# Nanobody variants against an Enterobacterales HEPN domain protein

The target was the MAE-28990/MAE-18760-like HEPN domain-containing protein from Enterobacterales.

Target sequence: MDRAQQLIVFQSQTKNVKELDRAWRIAKISLNLALKNDRDTEARIHTKTLSLIYSAWTEALFSKLIHTPYGFELSEIEDIKKIKGMEAKWRRCLKLAKAKVLSAPTFNSVQLSSAEIYIKKLIIDYVKTPSTLRNRIAHGQWVVAFQGDSVTDISSDLTLAIEELNVVALDNLKMGFKGLADIIEAMIESPNNAFVKDYTKVESDLKSNLSRRSGYTLVGHIQSLKEKYAYRLLKPTRLANCICAIQDDG

Starting nanobody, numbered sequentially: QVQLVESGGGLVQAGGSLRLSCAASGSIEGILLMGWYRQAPGKQRELVAAISMFGGPRYADSVKGRFTISRDNAKNTVYLQMNSLKPGDTAVYYCNLLKAEDDGWVLYWGQGTQVTVSS

The two are predicted to dock like this:
Amino acid sequence: MDRAQQLIVFQSQTKNVKELDRAWRIAKISLNLALKNDRDTEARIHTKTLSLIYSAWTEALFSKLIHTPYGFELSEIEDIKKIKGMEAKWRRCLKLAKAKVLSAPTFNSVQLSSAEIYIKKLIIDYVKTPSTLRNRIAHGQWVVAFQGDSVTDISSDLTLAIEELNVVALDNLKMGFKGLADIIEAMIESPNNAFVKDYTKVESDLKSNLSRRSGYTLVGHIQSLKEKYAYRLLKPTRLANCICAIQDDG
Amino acid sequence: QVQLVESGGGLVQAGGSLRLSCAASGSIEGILLMGWYRQAPGKQRELVAAISMFGGPRYADSVKGRFTISRDNAKNTVYLQMNSLKPGDTAVYYCNLLKAEDDGWVLYWGQGTQVTVSS
Repeated sequence: MDRAQQLIVFQSQTKNVKELDRAWRIAKISLNLALKNDRDTEARIHTKTLSLIYSAWTEALFSKLIHTPYGFELSEIEDIKKIKGMEAKWRRCLKLAKAKVLSAPTFNSVQLSSAEIYIKKLIIDYVKTPSTLRNRIAHGQWVVAFQGDSVTDISSDLTLAIEELNVVALDNLKMGFKGLADIIEAMIESPNNAFVKDYTKVESDLKSNLSRRSGYTLVGHIQSLKEKYAYRLLKPTRLANCICAIQDDG
Repeated sequence: QVQLVESGGGLVQAGGSLRLSCAASGSIEGILLMGWYRQAPGKQRELVAAISMFGGPRYADSVKGRFTISRDNAKNTVYLQMNSLKPGDTAVYYCNLLKAEDDGWVLYWGQGTQVTVSS
């Protein structure tokens, strides 16, 4: 691969990420409508559809990230692509990104150590852990999950975890995964400028946003949807922006 | 390797309260779910309460409104507050933890704690 091919991949995956972001917003409208109207079967189906869109989005975003101009060297991109398993690819990205920060003219060792610890946690929470459920859903286990590779024994606990998947959880996963990608991007693209200047605020903002959402439940989300709908009926207004309606997730 | 340590069981009069604790230690990254199960003599183990990485506690119908599960992520500990206890709640209570692994998942169990509710 050369630099011209790298740029083509980056631009192409940027288009794919944009389309998947649009698909996410449209699919979430259908899911929220089903939730608001107590259409349980539709809500379950839309949740799994949204999960598949999320999975595709993570793959496109990762490919875009590693092909970012002025980011990884061409040999580093090839090395990352050869690794089997998404978690292992992300851990290699962290190793290589850390090396770029260490090589920068100025770096803060306390900041870099803090970032490495936090990124490892983000990889576990937003890459490793969700992939177990994502893999079951991708293989058609939408209602009942099976143990291991065998499709003969039911896993009741994994089935329970899949049943608890919801739009609030998927929003949190998307926010955390995007935050992980943004930190790595800053480390590889701007290790001696944006990363040095902005990381402490980026970490604080991401932690604050994720913490604020940790108390937000599916029950509370549904109640909020029903309250917003009732308010709109009492104060009819022209809907000026469909995107605002799509992104009204609670 | 994950180790689960339950505590807080014992003998209590009907109408009383107990609080069970389950502390997880060892290689505890990637928790998908933590839960409480119980097994009375001669009966199958049944779910009592669970809390997953997606949040929202889930309860068996027989304990809904009386029991509360909560989790302290800093301590990797899950609690079961048991109020308005009935003789039918007498059982060994087990904690479990579902953990994500590279090629799947693994389920860990505690050794259990006895809860006995007297008439």

All structures and binding effects described here were predicted by computation, and none was measured.

## CDR1 and CDR3 around target Thr129

With proline in place of Ala100 in CDR3, predicted affinity was lower. The alanine had rested against target Thr129, whereas the variant could not be placed reliably. Proline restricts the backbone and removes its amide hydrogen, which may have disturbed the loop. The mutation was dropped.

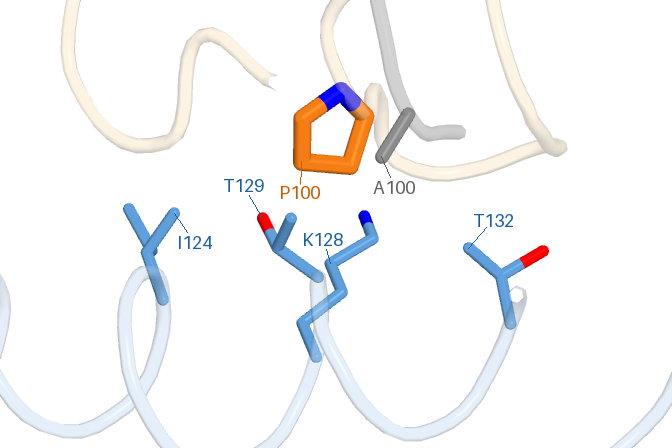
Proline in place of Ala100 near target Lys128, Thr129 and Thr132, with the old side chain gray, the new one orange and target residues blue. These views use one predicted model apiece and draw its polar contacts as dashes; the text counts only contacts that most of the models share.

Proline in place of Gly30 in CDR1 was expected to reduce affinity sharply. The glycine had only grazed target Ile124 and Thr129, so the loss of a dependable binding mode more likely reflected loop strain or crowding than a missing contact. Gly30 stayed.

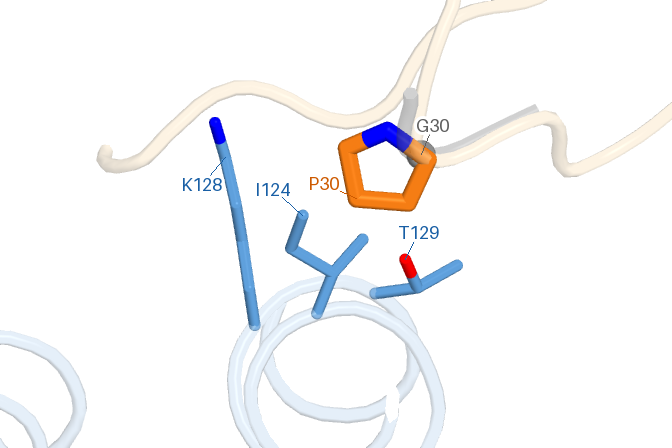
Proline in place of Gly30, overlaid on the parent pose, near target Ile124, Lys128 and Thr129.

One variant combined tyrosine in place of Ile31 (CDR1), threonine in place of Met53 (CDR2) and leucine in place of Trp105 (CDR3). Predicted affinity was essentially unchanged. Position 31 remained peripheral, and position 53 lost its contact with target Thr129. Leu105 kept the tryptophan's packing on target Thr132 and Leu158 but no longer reached Gln147 or Ser155. Binder Ala100 and Gly104 also lost contacts, perhaps offset by Phe54 newly meeting target Thr129, Pro130 and Leu173. The parent sequence was kept.

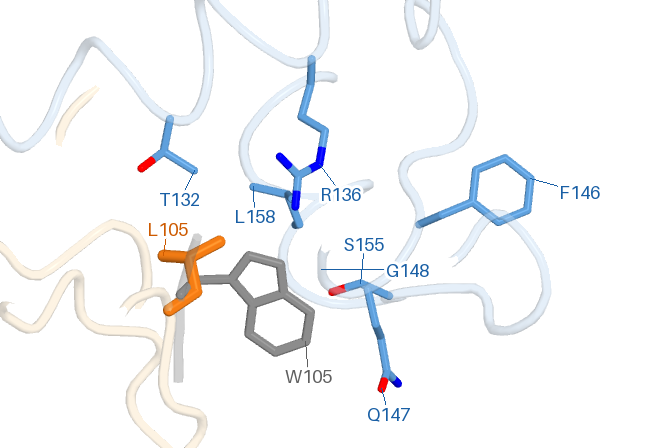
Leucine in place of Trp105 near target Thr132, Gln147, Ser155 and Leu158.

The modelled interface deteriorated badly with methionine in place of Ala100. No clear bound arrangement emerged, suggesting that the space beside target Thr129 could not take a long side chain. This variant was discarded.

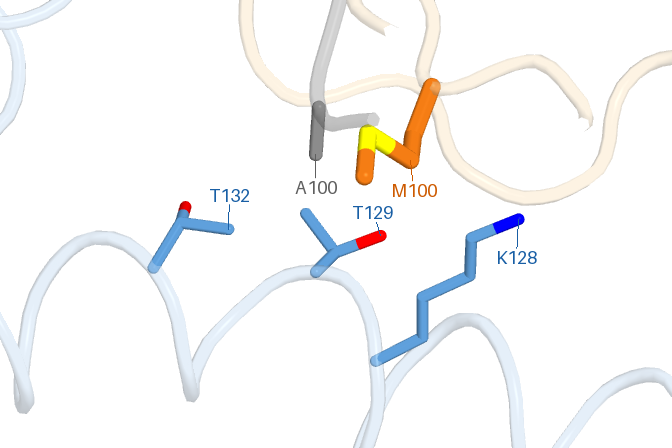
Methionine in place of Ala100 near target Lys128, Thr129 and Thr132.

A variant with serine in place of Leu32 in CDR1 was expected to be a much weaker binder. The leucine had lain across target Thr129, Thr132 and Leu133. Small, polar serine probably left that nonpolar surface uncovered, and the complex became uncertain. Leu32 was retained.

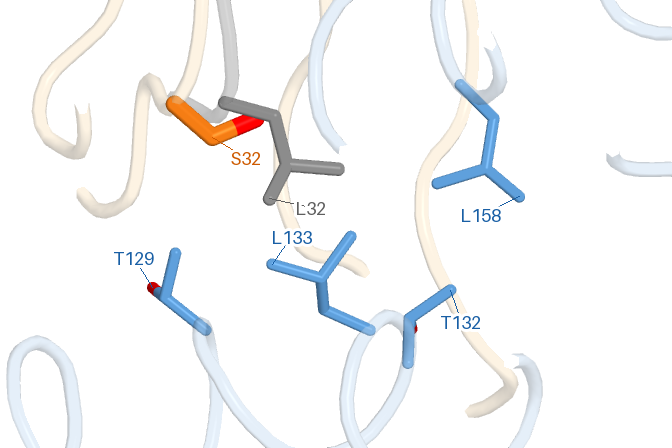
Serine in place of Leu32 near target Thr129, Thr132 and Leu133.

## CDR2 and the target surface around Glu164

Valine in place of Ile31, lysine in place of Arg58 (CDR2) and asparagine in place of Gly104 (CDR3) together left predicted affinity about level. Lys58 preserved the packing on target Leu160 and the salt bridge to Glu163, but lacked arginine's second bridge, to Glu164. Asn104 kept the backbone hydrogen bond to target Thr132, and Val31 remained marginal. Binder Ser52 gained contact with target Glu164, while binder Asp102 lost its bridge to Lys128. None of these mutations was adopted.

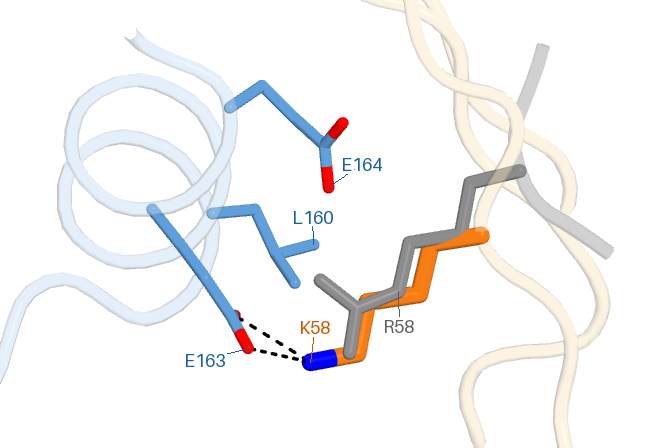
Lysine in place of Arg58 near target Leu160, Glu163 and Glu164.

With asparagine in place of Phe54 (CDR2), phenylalanine in place of Arg58 and glutamine in place of Asn96 (CDR3), predicted affinity was far lower. Phe54 had covered target Leu133, Glu164, Leu165 and Ala169, Arg58 had paired with two glutamates, and Asn96 had hydrogen-bonded to target Asp157. Losing the ring, the charge or the shorter amide's fit could each explain why no convincing complex formed. The parent sequence stood.

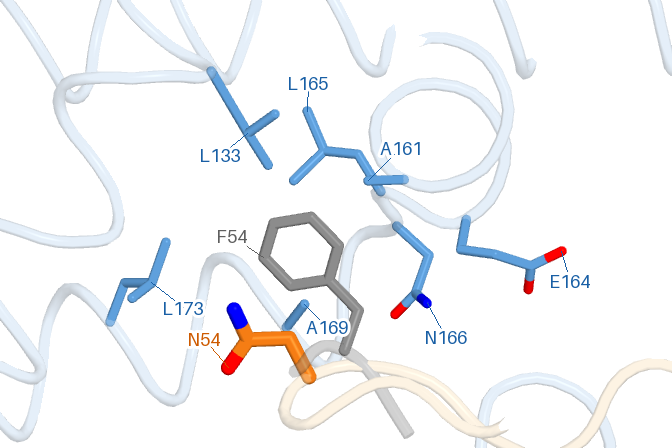
Asparagine in place of Phe54, overlaid on the parent pose, near target Leu133, Glu164, Leu165 and Ala169.

Glutamate in place of Ala50 (CDR2), proline in place of Phe54 and valine in place of Leu107 (CDR3) were jointly expected to reduce affinity greatly. Ala50 had sat at the edge of target Leu160, and Leu107 had leaned on Asp157. The variant, whose position on the target was unresolved, added an acid near an acidic surface and removed the aromatic ring. Either may have hurt, and it was set aside.

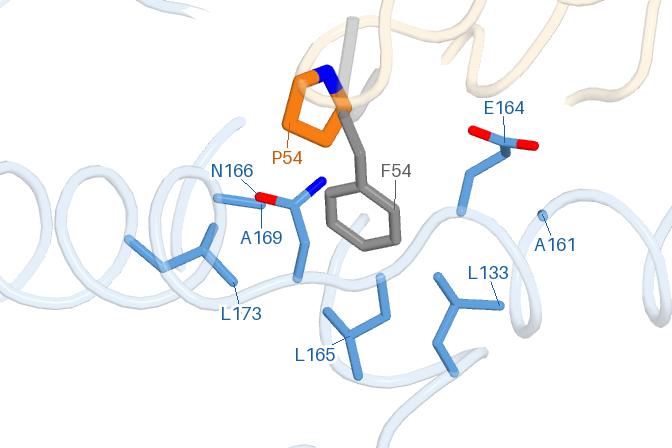
Proline in place of Phe54, overlaid on the parent pose, near target Leu133, Leu165 and Ala169.

## The loops along target Lys128–Leu133 and Asp157–Glu164

Serine in place of Ala100 was expected to enhance affinity. It kept alanine's contact with target Thr129 and added hydrogen bonds to Thr132 and the Lys128 backbone. Given the proline and methionine results, this site appeared to suit a small side chain, with a hydroxyl able to use the nearby polar groups. This variant became the parent sequence.

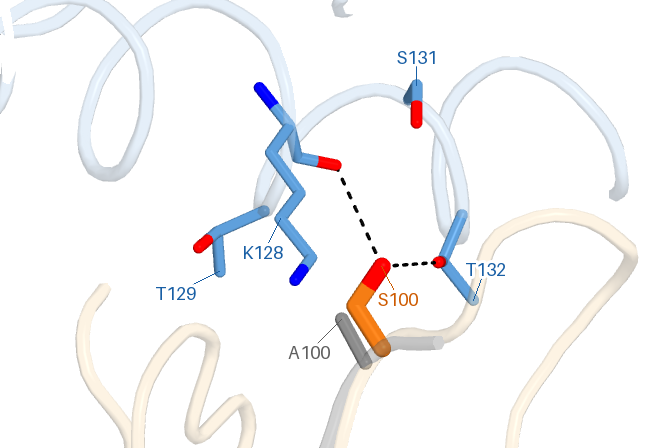
Serine in place of Ala100 near target Lys128, Thr129 and Thr132.

Serine in place of Ile31, arginine in place of Ser52 (CDR2) and valine in place of Arg58 gave a much lower predicted affinity. Ile31 and Ser52 had made only glancing contacts, but Arg58 had bridged target Glu163 and Glu164. No trustworthy complex was found, so an arginine at 52 apparently could not substitute and may itself have crowded the site. All three mutations were dropped.

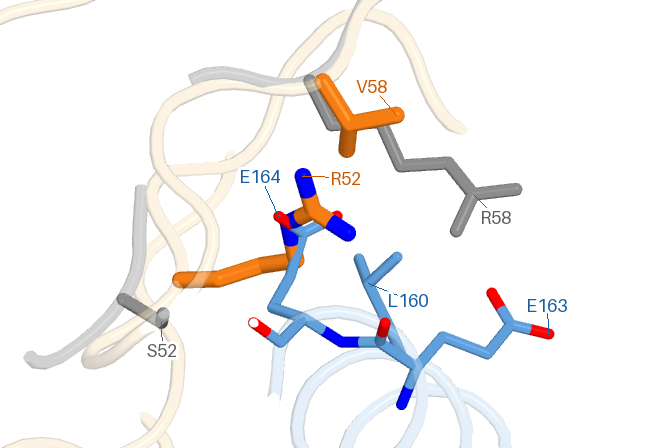
Valine in place of Arg58 and arginine in place of Ser52, overlaid on the parent pose, near target Leu160, Glu163 and Glu164.

With proline in place of Gly56 (CDR2), methionine in place of Leu98 (CDR3) and threonine in place of Gly104, the modelled interface deteriorated severely. Gly56 had skimmed target Glu164, Leu98 had fitted against Asp157 and Leu158, and the Gly104 backbone had bonded to Thr132. Stiffer loops or a poorer fit at 98 might explain the ill-defined complex. The parent sequence was unchanged.

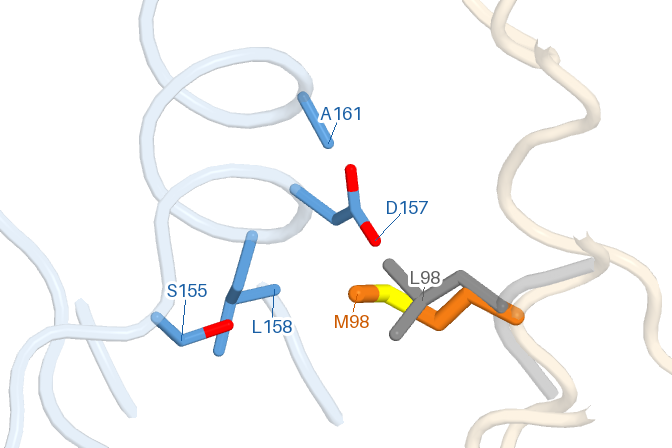
Methionine in place of Leu98 near target Asp157 and Leu158.

Glutamate in place of Leu33 in CDR1 was expected to make a far weaker binder. The leucine had nestled against target Leu160 and Ala161. A carboxylate there would probably be partly buried close to target Asp157 and Glu164, and the variant found no well-defined position. Leu33 stayed.

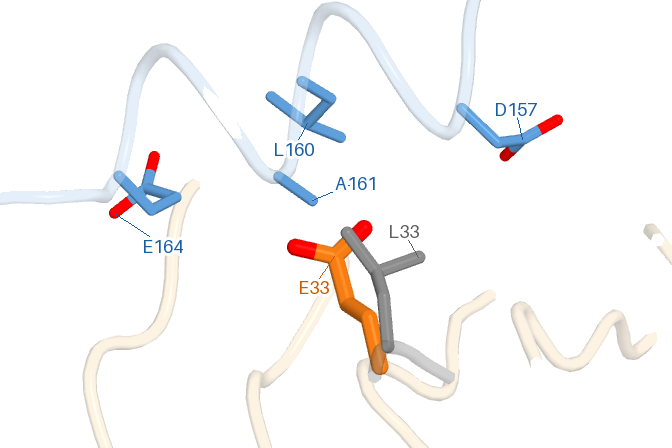
Glutamate in place of Leu33, overlaid on the parent pose, near target Asp157, Leu160, Ala161 and Glu164.

Predicted affinity was much lower with isoleucine in place of Phe54, glutamate in place of Gly104 and glutamate in place of Leu107. The ring had contacted target Leu133, Ala169 and Leu173, Gly104 had bonded to Thr132, and Leu107 had adjoined Asp157. Reduced nonpolar coverage and repulsion from that aspartate were plausible causes, though no reliable structure could separate them. The variant was not kept.

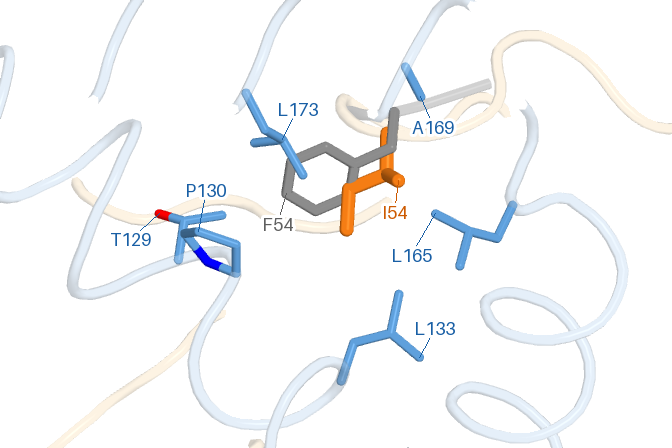
Isoleucine in place of Phe54 near target Leu133, Ala169 and Leu173.

## The CDR3 tip and the neighboring loops

A variant with arginine in place of Met53, aspartate in place of Gly104 and proline in place of Trp105 was expected to be a stronger binder. Asp104 traded glycine's bond to target Thr132 for a salt bridge to Arg136 and a hydrogen bond to the Gly148 backbone. Pro105 gave up much of the tryptophan's packing but still met target Leu158, and its backbone bonded to Gln147. Arg53 only brushed target Asp125 and Thr129, and binder Asp102 no longer sat close to the like-charged target Glu87. The new polar contacts may have outweighed the lost bulk, and all three mutations entered the parent sequence together.

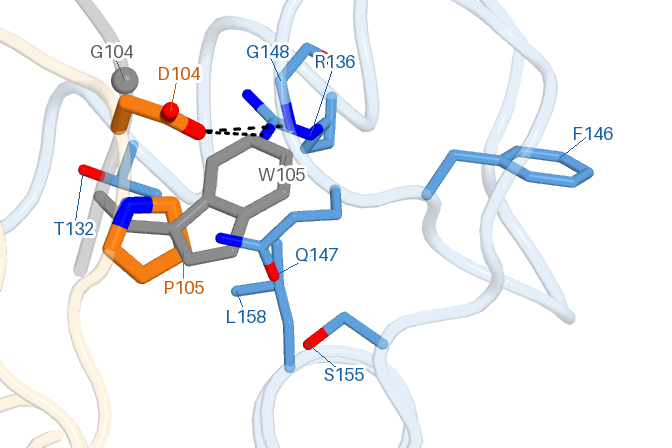
Proline in place of Trp105 and aspartate in place of Gly104 near target Arg136, Gln147, Gly148 and Leu158.

Leucine in place of Phe54, asparagine in place of Ser100 and asparagine in place of Asp103 (CDR3) were expected to reduce affinity substantially. Phe54 had spanned target Thr129, Pro130, Leu133 and Leu173, while Ser100 had hydrogen-bonded to Thr132, and Asp103 to Ser131 and Asn135. The binding mode became uncertain, consistent with a need for the ring at 54 or a small residue at 100, although the lost charge could also have mattered. The parent sequence was retained.

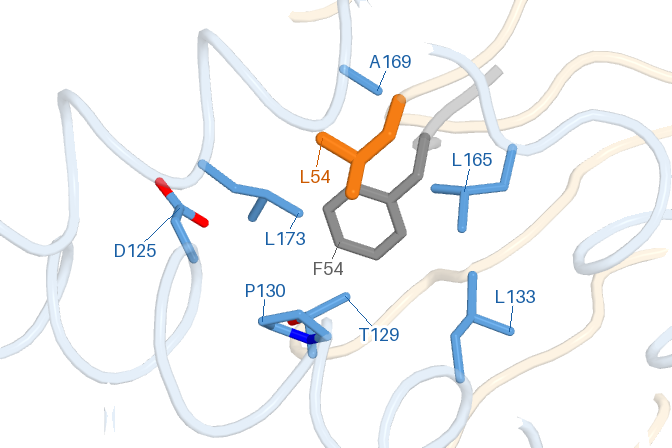
Leucine in place of Phe54, overlaid on the parent pose, near target Thr129, Pro130, Leu133 and Leu173.

With alanine in place of Gly30, valine in place of Ile31 and proline in place of Ser52, the modelled interface improved. Ala30 packed against target Lys128 and Thr129, and Pro52 against Glu164, where the earlier residues had made little contact. Val31 stayed peripheral. Binder Leu32, Ala50 and Ser100 gained contacts, while Leu33 lost target Ala161 and Leu107 lost Asp157. Small nonpolar groups may have filled gaps, although no mutation was tested alone. All three were carried forward.

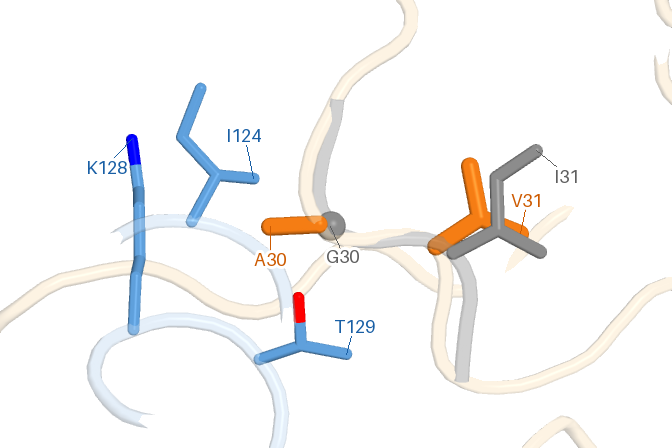
Alanine in place of Gly30 and valine in place of Ile31 near target Ile124, Lys128 and Thr129.

## What the predictions favored

That last variant was the best overall, with a confidently modelled interface and a predicted affinity far above that of the starting nanobody.

Final sequence: QVQLVESGGGLVQAGGSLRLSCAASGSIEAVLLMGWYRQAPGKQRELVAAIPRFGGPRYADSVKGRFTISRDNAKNTVYLQMNSLKPGDTAVYYCNLLKSEDDDPVLYWGQGTQVTVSS

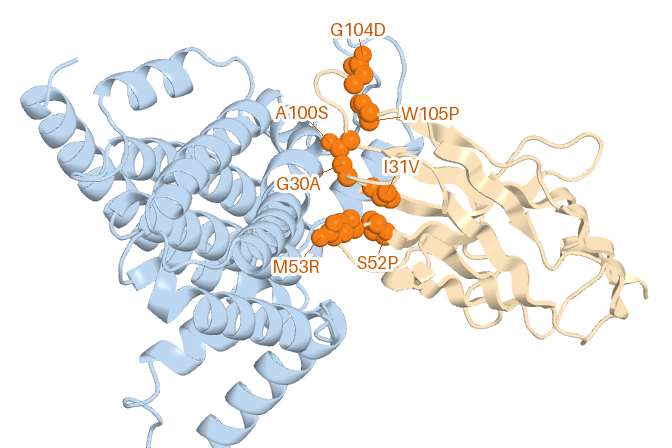
The whole final complex, with the target pale blue, the binder pale orange and side chains that differ from the start as orange spheres.

Single mutations gave the clearest evidence. The predictions favored leucine at binder position 32 against target Thr129, Thr132 and Leu133, leucine at 33 against Leu160, and a small hydrogen-bonding serine at 100 beside Lys128 and Thr132.

Combined mutations pointed to phenylalanine at 54 over target Leu133 and Leu173, and a positive charge at 58 facing Glu163 and Glu164. Every variant lacking either fared far worse in prediction, though always with other changes present. Binder Tyr37, Asn96 and Leu98 met target Asp157 in both the starting and final models.

Ala30 and Pro52 supplied compact packing, Arg53 ultimately paired with target Asp125, and Asp104 and Pro105 hydrogen-bonded to the Gln147–Gly148 loop. Asp104's bridge to Arg136 did not persist, however, and the final model left binder Asp104 and Asp102 near the like-charged target Asp149 and Glu87, respectively.

The predictions disfavored proline at 30 or 100, a long side chain at 100, a small polar residue at 32, and an acid at 33 facing the target's Asp157–Glu164 stretch.